Biochemist: What surface of the target does this nanobody cover?

Structural biologist: The target is a barstar family protein from Parasphingopyxis, and the covered patch is mainly an acidic helix and the loops on either side. All structures and binding verdicts here are computed predictions, with nothing measured.

Biochemist: Here are the sequences, numbered sequentially along each chain rather than by an antibody scheme.

Target: MALRVNREILLHPAQWGTAGDFYHELLTALEAPEWHGQNMDAVADSLVGGQVNGVEPPFTILLYQAADVPGFAARLIKQLEAIASEATASGRPISVQRR

Starting nanobody: QVQLVESGGGLVQAGGSLRLSCAASERNVLNDLAGWFRQAPGKEREFVAAIYGYGKYTDYADSVKGRFTISRDNNKNTISLQMNSLKPEDTAVYYCAAVSMTRDDGVRKRKEHWGQGTQVTVSS

Predicted starting complex, target first:
């Protein structure tokens, strides 16, 4: 009980040239199956519902250098933050932190 | 050993319909991410449809959107694929697939399961 390790997933928004780069980095880090959908509906389902990805809550997503990203990346981050909040509210703790 | 067994394939005329079914030999295999793939002769296997466990979100390949519907029946431990408005291009072996999480010697492990396939042939 006392020996719990909060897993951390480091993402690099400054390196995303497209939305596809975001999905590739995120899903790889989550150990998602190859055929996991590359869209936010699928991400929301697998994170909030669970039992799909190899990495399950609790974990923290650390966004490195996220302050000055293109508009598309900022929108993806906002959607990810909303999904993490929904998952946490459902008893599956996921936090998103900017570094 | 988990087995996925497809049924419902066959020969159908273009414009017709078929319903495929996939049954799992054990419980808790089809409850989360499950789906259908297909492979035509000489081509790579391609994604057709998926159903997720939580919100019952479904996803489809663009080529089948609006024509195919994936569904799950937890009472029968099955998933199904309703295929309407079939075209000759839909001719393929259709495979059921599923992802489950197991504990192997205390270690949580993701496992993918695949069926043997069922032939669908659409004639013009």
């Amino acid at each position: 009980m006392a020996l719990r390790v909060n897993r951390e997933i480091l993402l690099h928004p400054a390196q995303w040239g497209t939305a596809g780069d975001f999905y590739h980095e995120l899903l790889t880090a989550l150990e998602a199956p190859e055929w996991h959908g590359q869209n936010m509906d699928a991400v929301a389902d697998s994170l909030v519902g669970g039992q799909v990805n190899g990495v399950e809550p609790p974990f923290t997503i650390l966004l490195y250098q996220a302050a000055d990203v293109p508009g598309f990346a900022a929108r993806l981050i906002k959607q990810l933050e909303a999904i993490a909040s929904e998952a946490t509210a459902s008893g599956r703790p996921i936090s998103v932190q900017r570094r | 050993q988990v087995q996925l067994v497809e049924s419902g394939g066959g020969l159908v005329q273009a414009g017709g319909s078929l319903r495929l079914s996939c049954a799992a030999s054990e419980r808790n295999v089809l409850n989360d991410l499950a789906g259908w793939f297909r492979q035509a002769p000489g081509k790579e296997r391609e994604f057709v449809a998926a159903i997720y466990g939580y919100g019952k979100y479904t996803d489809y390949a663009d080529s089948v959107k609006g024509r195919f519907t994936i569904s799950r029946d937890n009472n029968k431990n099955t998933i199904s694929l309703q295929m309407n408005s079939l075209k000759p291009e839909d001719t393929a072996v259709y495979y059921c697939a599923a992802v489950s999480m197991t504990r192997d010697d205390g270690v949580r492990k993701r496992k993918e399961h695949w069926g043997q396939g069922t032939q669908v042939t659409v004639s013009s």

How do they meet?

Structural biologist: The binder's CDR2 lies against the helix around target Asp45. Residues from all three CDRs and the framework gather around target Trp35, and CDR1 and CDR3 also reach target Gln51.

Biochemist: What does D32N do in CDR1?

Structural biologist: The model rates this candidate more likely to bind, so it becomes the working design. Asn32 rests against target Gln51 just as the aspartate does. Shedding a negative charge near an acidic target may be the benefit.

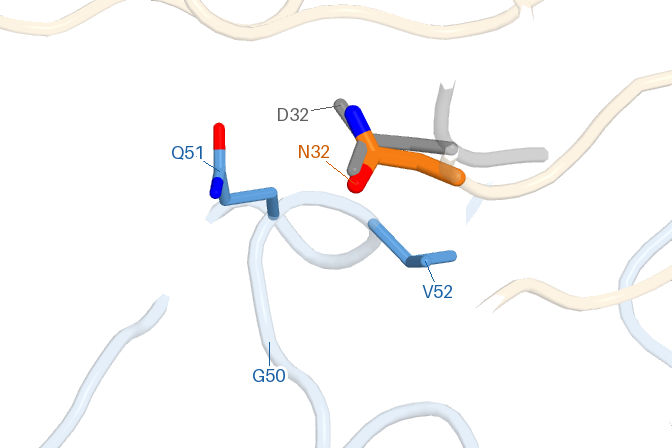
D32N near target Gly50, Gln51 and Val52, with the old side chain gray, the new one orange and target residues blue. In every panel, a dashed line is a polar contact in that particular model; the text goes by what most predictions agree on, which may be fewer bonds.

Biochemist: And L33F next door?

Structural biologist: It is far less likely to bind, by the model, and we keep leucine. Leu33 nestles against target Trp35 and Val52, whereas the phenylalanine candidate has no reliable placement. The site probably needs leucine's particular shape.

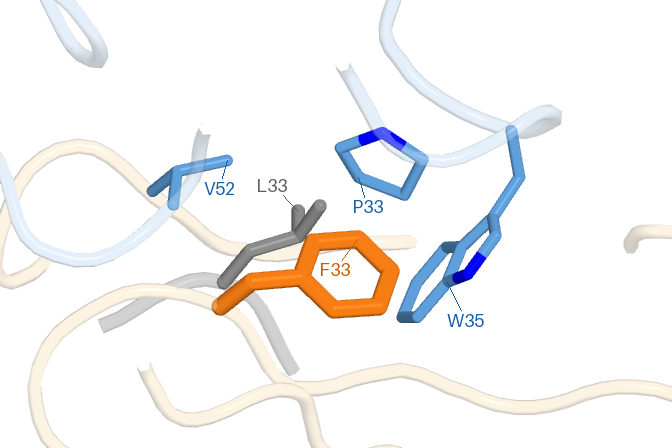
L33F, laid onto the earlier design's pose, with target Pro33, Trp35 and Val52.

Biochemist: What about G53F in CDR2?

Structural biologist: The predicted chance of binding falls sharply, so glycine stays. The backbone of Gly53 hydrogen-bonds to target Asp45, and with phenylalanine the model cannot settle on a complex. A side chain may disturb the loop's shape.

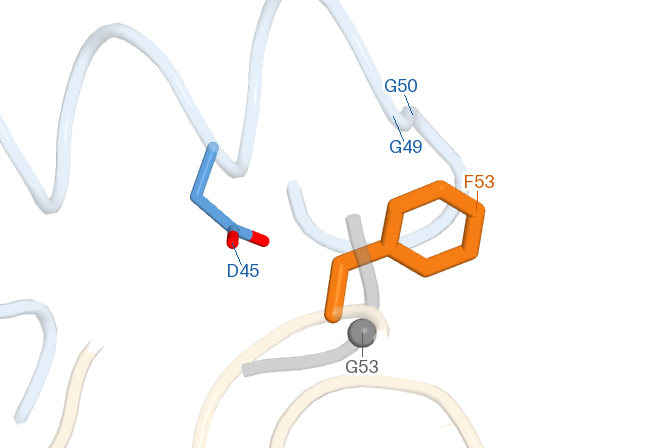
G53F beside target Asp45, Gly49 and Gly50.

Biochemist: How does Y52I fare in the same loop?

Structural biologist: Binding becomes much less likely in the model, and the edit is dropped. Tyr52 hydrogen-bonds to the backbone of target Gly37 and lies against target Ala42 and Asp45. Isoleucine has neither ring nor hydroxyl, which could explain why no dependable pose emerges.

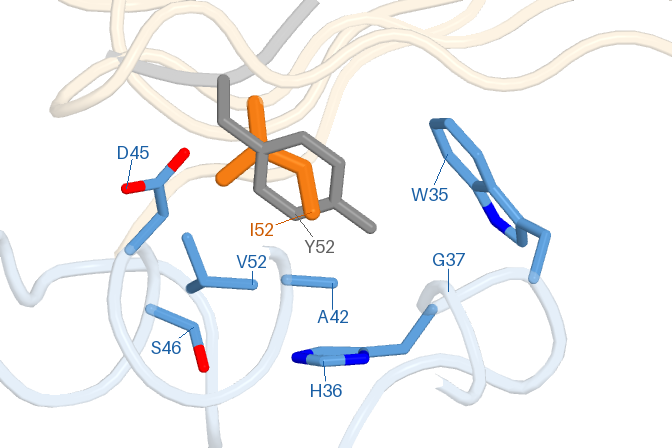
Y52I among target residues including Trp35, Gly37, Ala42 and Asp45.

Biochemist: Over in CDR3, what comes of E112H?

Structural biologist: It is about as likely to bind, by the model, so the working design is unchanged. Glu112 only grazes target Pro33 and Trp35. Histidine leans more fully on that proline, but this peripheral contact seems to matter little.

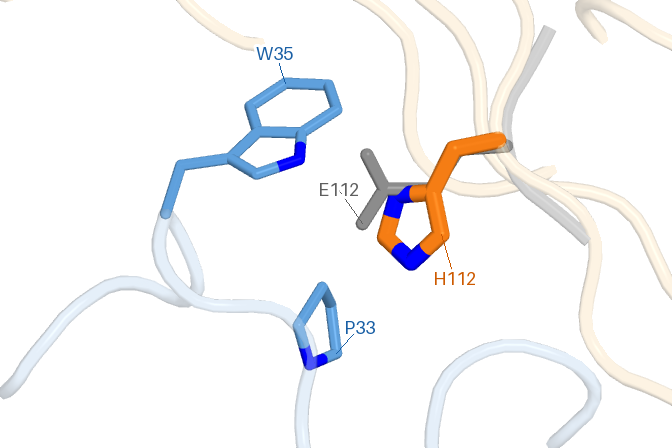
E112H next to target Pro33 and Trp35.

Biochemist: Does the model have a view on G53M?

Structural biologist: It finds this candidate far less likely to bind, and we discard it. Glycine's backbone bond to target Asp45 again gives way to an uncertain pose, so a flexible side chain appears no easier to accommodate than phenylalanine's ring.

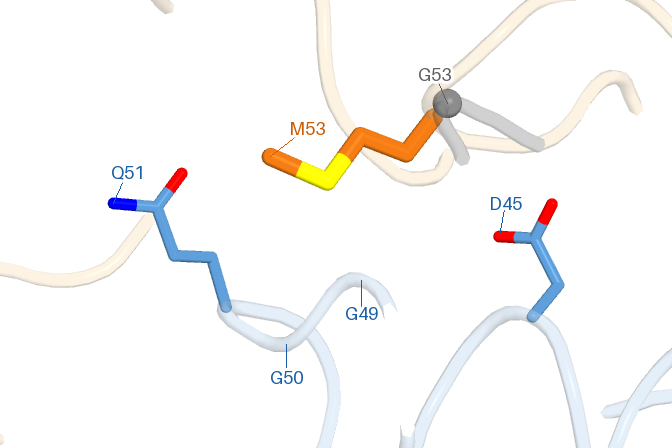
G53M with target Asp45, Gly49, Gly50 and Gln51.

Biochemist: What happens with Y57S in CDR2?

Structural biologist: That candidate is far more likely to bind, by the model, and is the new working design. Tyr57 hydrogen-bonds to target Asn39 and covers target Asp41 and Ala42. Serine instead bonds to the Asp41 backbone, and to target Asp45 through both its own backbone and its hydroxyl.

Elsewhere, the binder's Lys56 gains a backbone bond to target Asp45, its Asp59 takes over the bond to target Asn39, and its Leu33 reaches target Pro33. I infer that the smaller residue lets the loop settle around the aspartate.

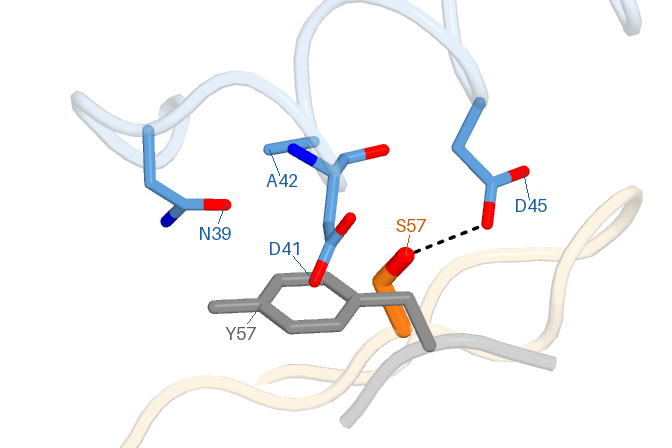
Y57S facing target Asn39, Asp41, Ala42 and Asp45.

Biochemist: Back in CDR1, how about N32M?

Structural biologist: By the model, it is less likely to bind, so asparagine remains. Methionine keeps the contact with target Gln51 and adds target Gly49, yet the extra reach doesn't pay. A small, neutral polar group may suit this spot better.

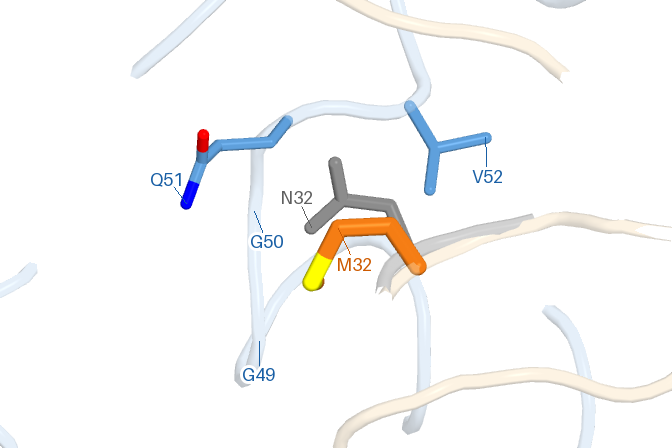
N32M alongside target Gly49, Gly50, Gln51 and Val52.

Biochemist: And R110W in CDR3?

Structural biologist: The modelled likelihood of binding drops, and arginine stays. Both residues hydrogen-bond to the backbone of target Glu31 and rest on target Pro33, and the binder's Glu112 even gains a bond to target Trp35. The contacts don't explain the loss, though giving up a positive charge might.

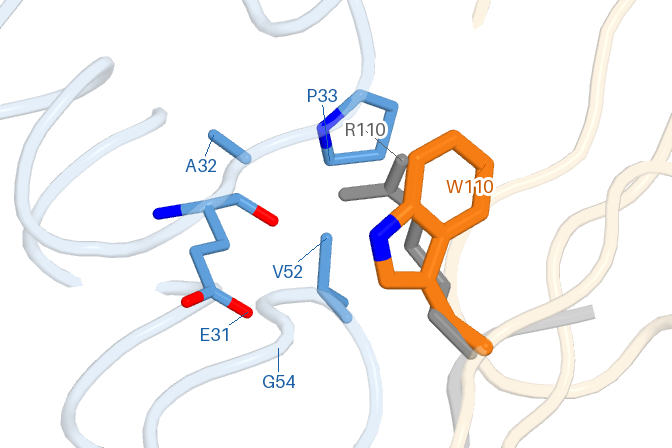
R110W near target residues including Glu31, Ala32 and Pro33.

Biochemist: What does the prediction say about G53A?

Structural biologist: It makes binding far less likely, so we pass over it. In the current working design Gly53 only brushes target Asp45, while alanine makes a backbone hydrogen bond there. That cannot account for the drop. Perhaps the loop needs backbone angles that glycine adopts most easily.

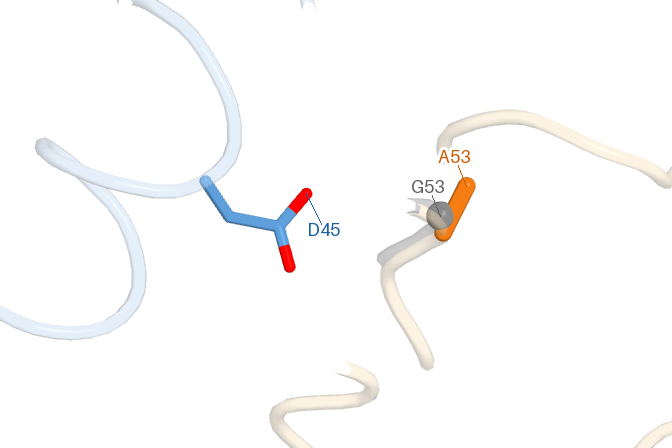
G53A beside target Asp45.

Biochemist: How does A97D turn out, at the base of CDR3?

Structural biologist: This one is much less likely to bind, by the model, and is set aside. Ala97 sits against target Trp35, while the aspartate candidate cannot be placed with confidence. Burying a charge against that ring is probably costly.

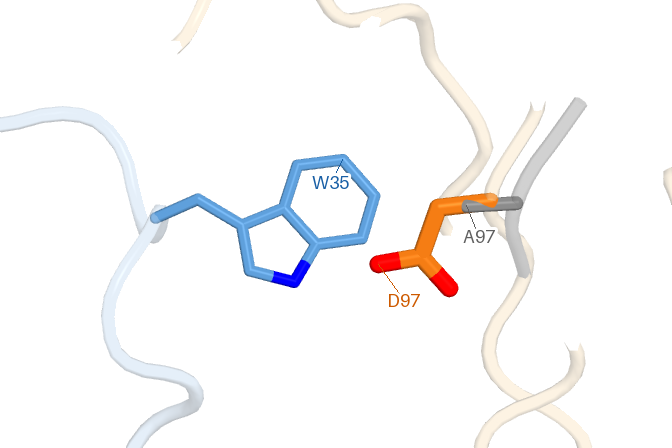
A97D facing target Trp35.

Biochemist: And G35L, at the end of the binder's CDR1?

Structural biologist: The model puts its chance of binding far lower, and glycine is retained. The binder's Gly35 makes only glancing contact with target Trp35, and leucine yields no trustworthy pose. Having no side chain there may be what leaves room for the tryptophan.

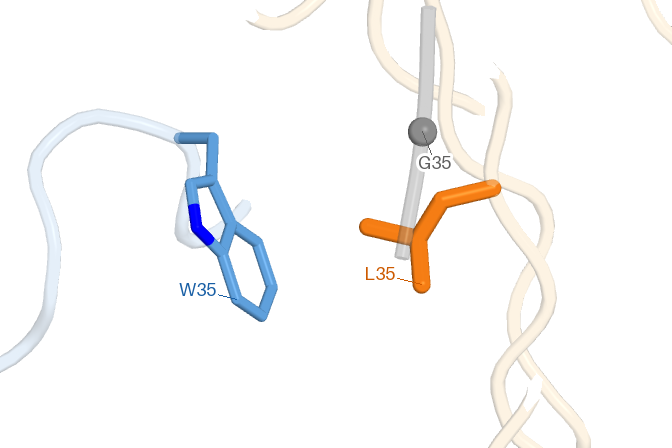
G35L next to target Trp35.

Biochemist: Where does G53Y land?

Structural biologist: It is less likely to bind, by the model, so it isn't adopted. Like glycine, tyrosine hardly meets target Asp45, but the binder's Lys56 loses its backbone bond to that residue. Tyrosine costs less than alanine, so bulk alone isn't the explanation, and a preference for glycine's backbone freedom fits better.

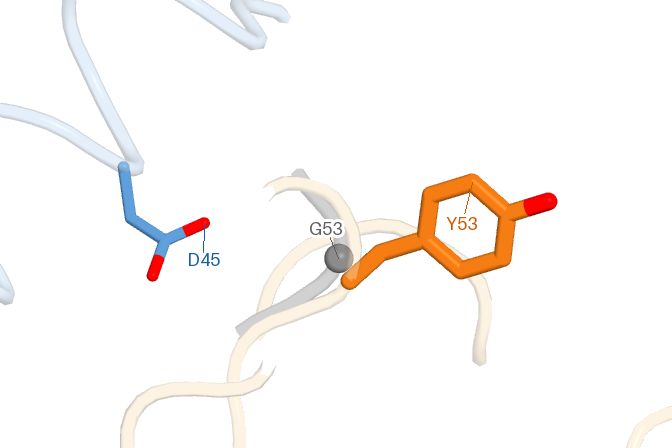
G53Y near target Asp45.

Biochemist: What is the verdict on L33T?

Structural biologist: Binding is predicted to be far less likely, and leucine keeps its place. Leu33 now spans target Pro33, Trp35 and Val52, whereas threonine leaves the pose unresolved. Given the phenylalanine result too, the site seems to need a hydrophobic side chain of closely matched size.

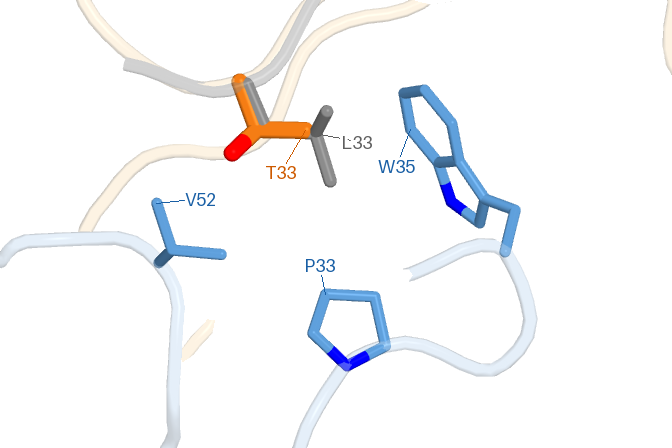
L33T, laid onto the earlier design's pose, with target Pro33, Trp35 and Val52.

Biochemist: What about V99A in CDR3?

Structural biologist: The model judges it less likely to bind, so valine stays. Val99 presses on the same trio, target Pro33, Trp35 and Val52, while alanine merely skims target Pro33, Trp35 and Gln51. Removing two methyl groups presumably loosens the hydrophobic fit.

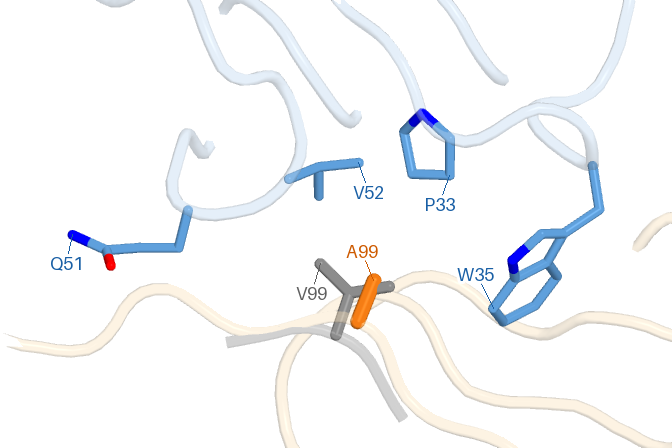
V99A with target Pro33, Trp35, Gln51 and Val52.

Biochemist: And G55R in CDR2?

Structural biologist: It is more likely to bind, by the model, and joins the working design. Arginine preserves glycine's backbone bond to target Asp45, lies against that residue, and forms a salt bridge with target Glu86. A long, positive side chain plausibly suits this acidic edge.

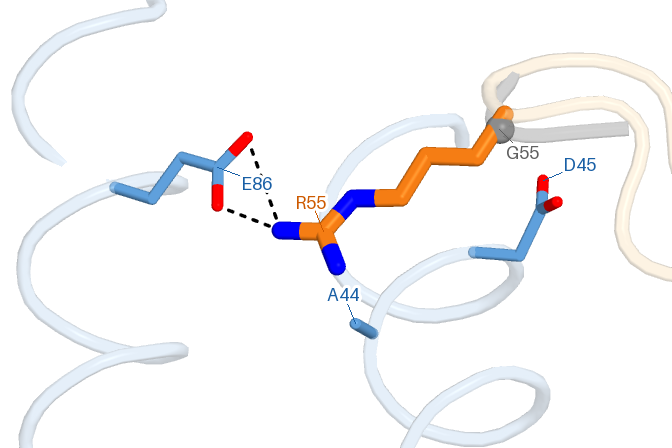
G55R near target Ala44, Asp45 and Glu86.

Biochemist: Further along CDR2, what does D59Y do?

Structural biologist: The predicted likelihood of binding falls steeply, and we keep aspartate. Asp59 hydrogen-bonds to target Asn39, which tyrosine scarcely reaches. The binder's Ser57 also loses its bond and packing with target Asp41, and its Leu33 leaves target Pro33. The ring seems to undo part of the arrangement that comes with Y57S.

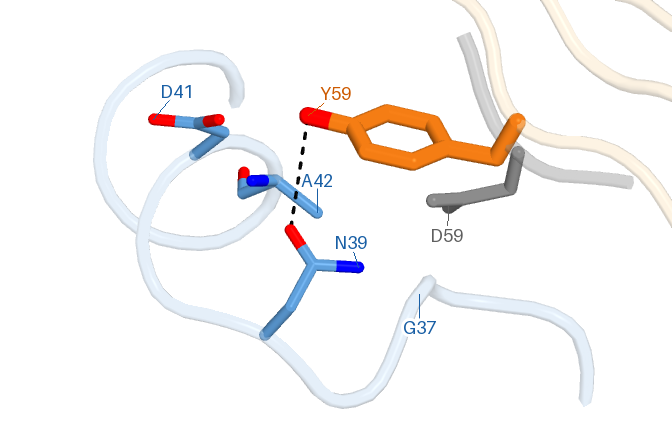
D59Y beside target Gly37, Asn39, Asp41 and Ala42.

Biochemist: Which design comes out best overall?

Structural biologist: The one carrying D32N/G55R/Y57S. By the model, it is far more likely to bind than the starting nanobody, and its predicted interface is confident.

Final nanobody: QVQLVESGGGLVQAGGSLRLSCAASERNVLNNLAGWFRQAPGKEREFVAAIYGYRKSTDYADSVKGRFTISRDNNKNTISLQMNSLKPEDTAVYYCAAVSMTRDDGVRKRKEHWGQGTQVTVSS

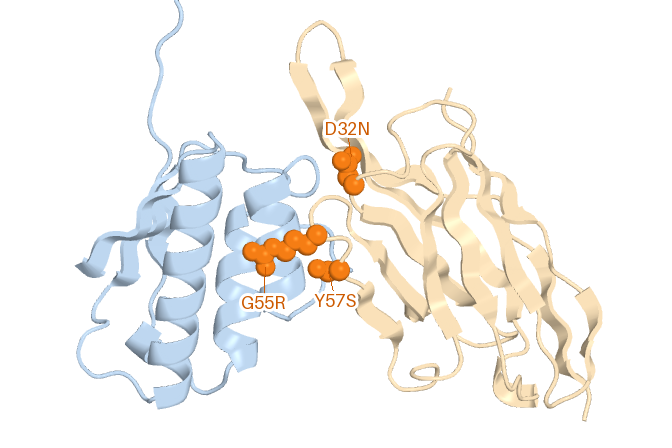
The whole final complex, with the target pale blue, the binder pale orange and side chains that differ from the start as orange spheres.

Biochemist: So what does this target want from a binder?

Structural biologist: The predictions favor a fitted hydrophobic cradle for target Trp35 and its neighbors Pro33 and Val52. On the binder, that means Leu33 and Val99 for packing, with little Ala97 and Gly35 apparently leaving room. Binder Phe37, Phe47 and Ala50 also line it, though no candidate varies them.

They also favor a CDR2 that surrounds target Asp45 with hydrogen bonds, from the backbone of binder residues 54 to 57 and the hydroxyl of a small Ser57. Binder Tyr52 supplies a ring and a bond to target Gly37, Gly53 probably permits the loop's shape, and Asp59 holds target Asn39. Around the rim, the model prefers neutral Asn32, positive Arg55 toward target Glu86, and Arg110 by target Glu31.

The predictions argue against resizing the cradle's residues or putting a charge inside it, replacing the binder's Gly53 or Tyr52, and placing tyrosine at binder positions 57 or 59. An added contact alone is no assurance of better predicted binding.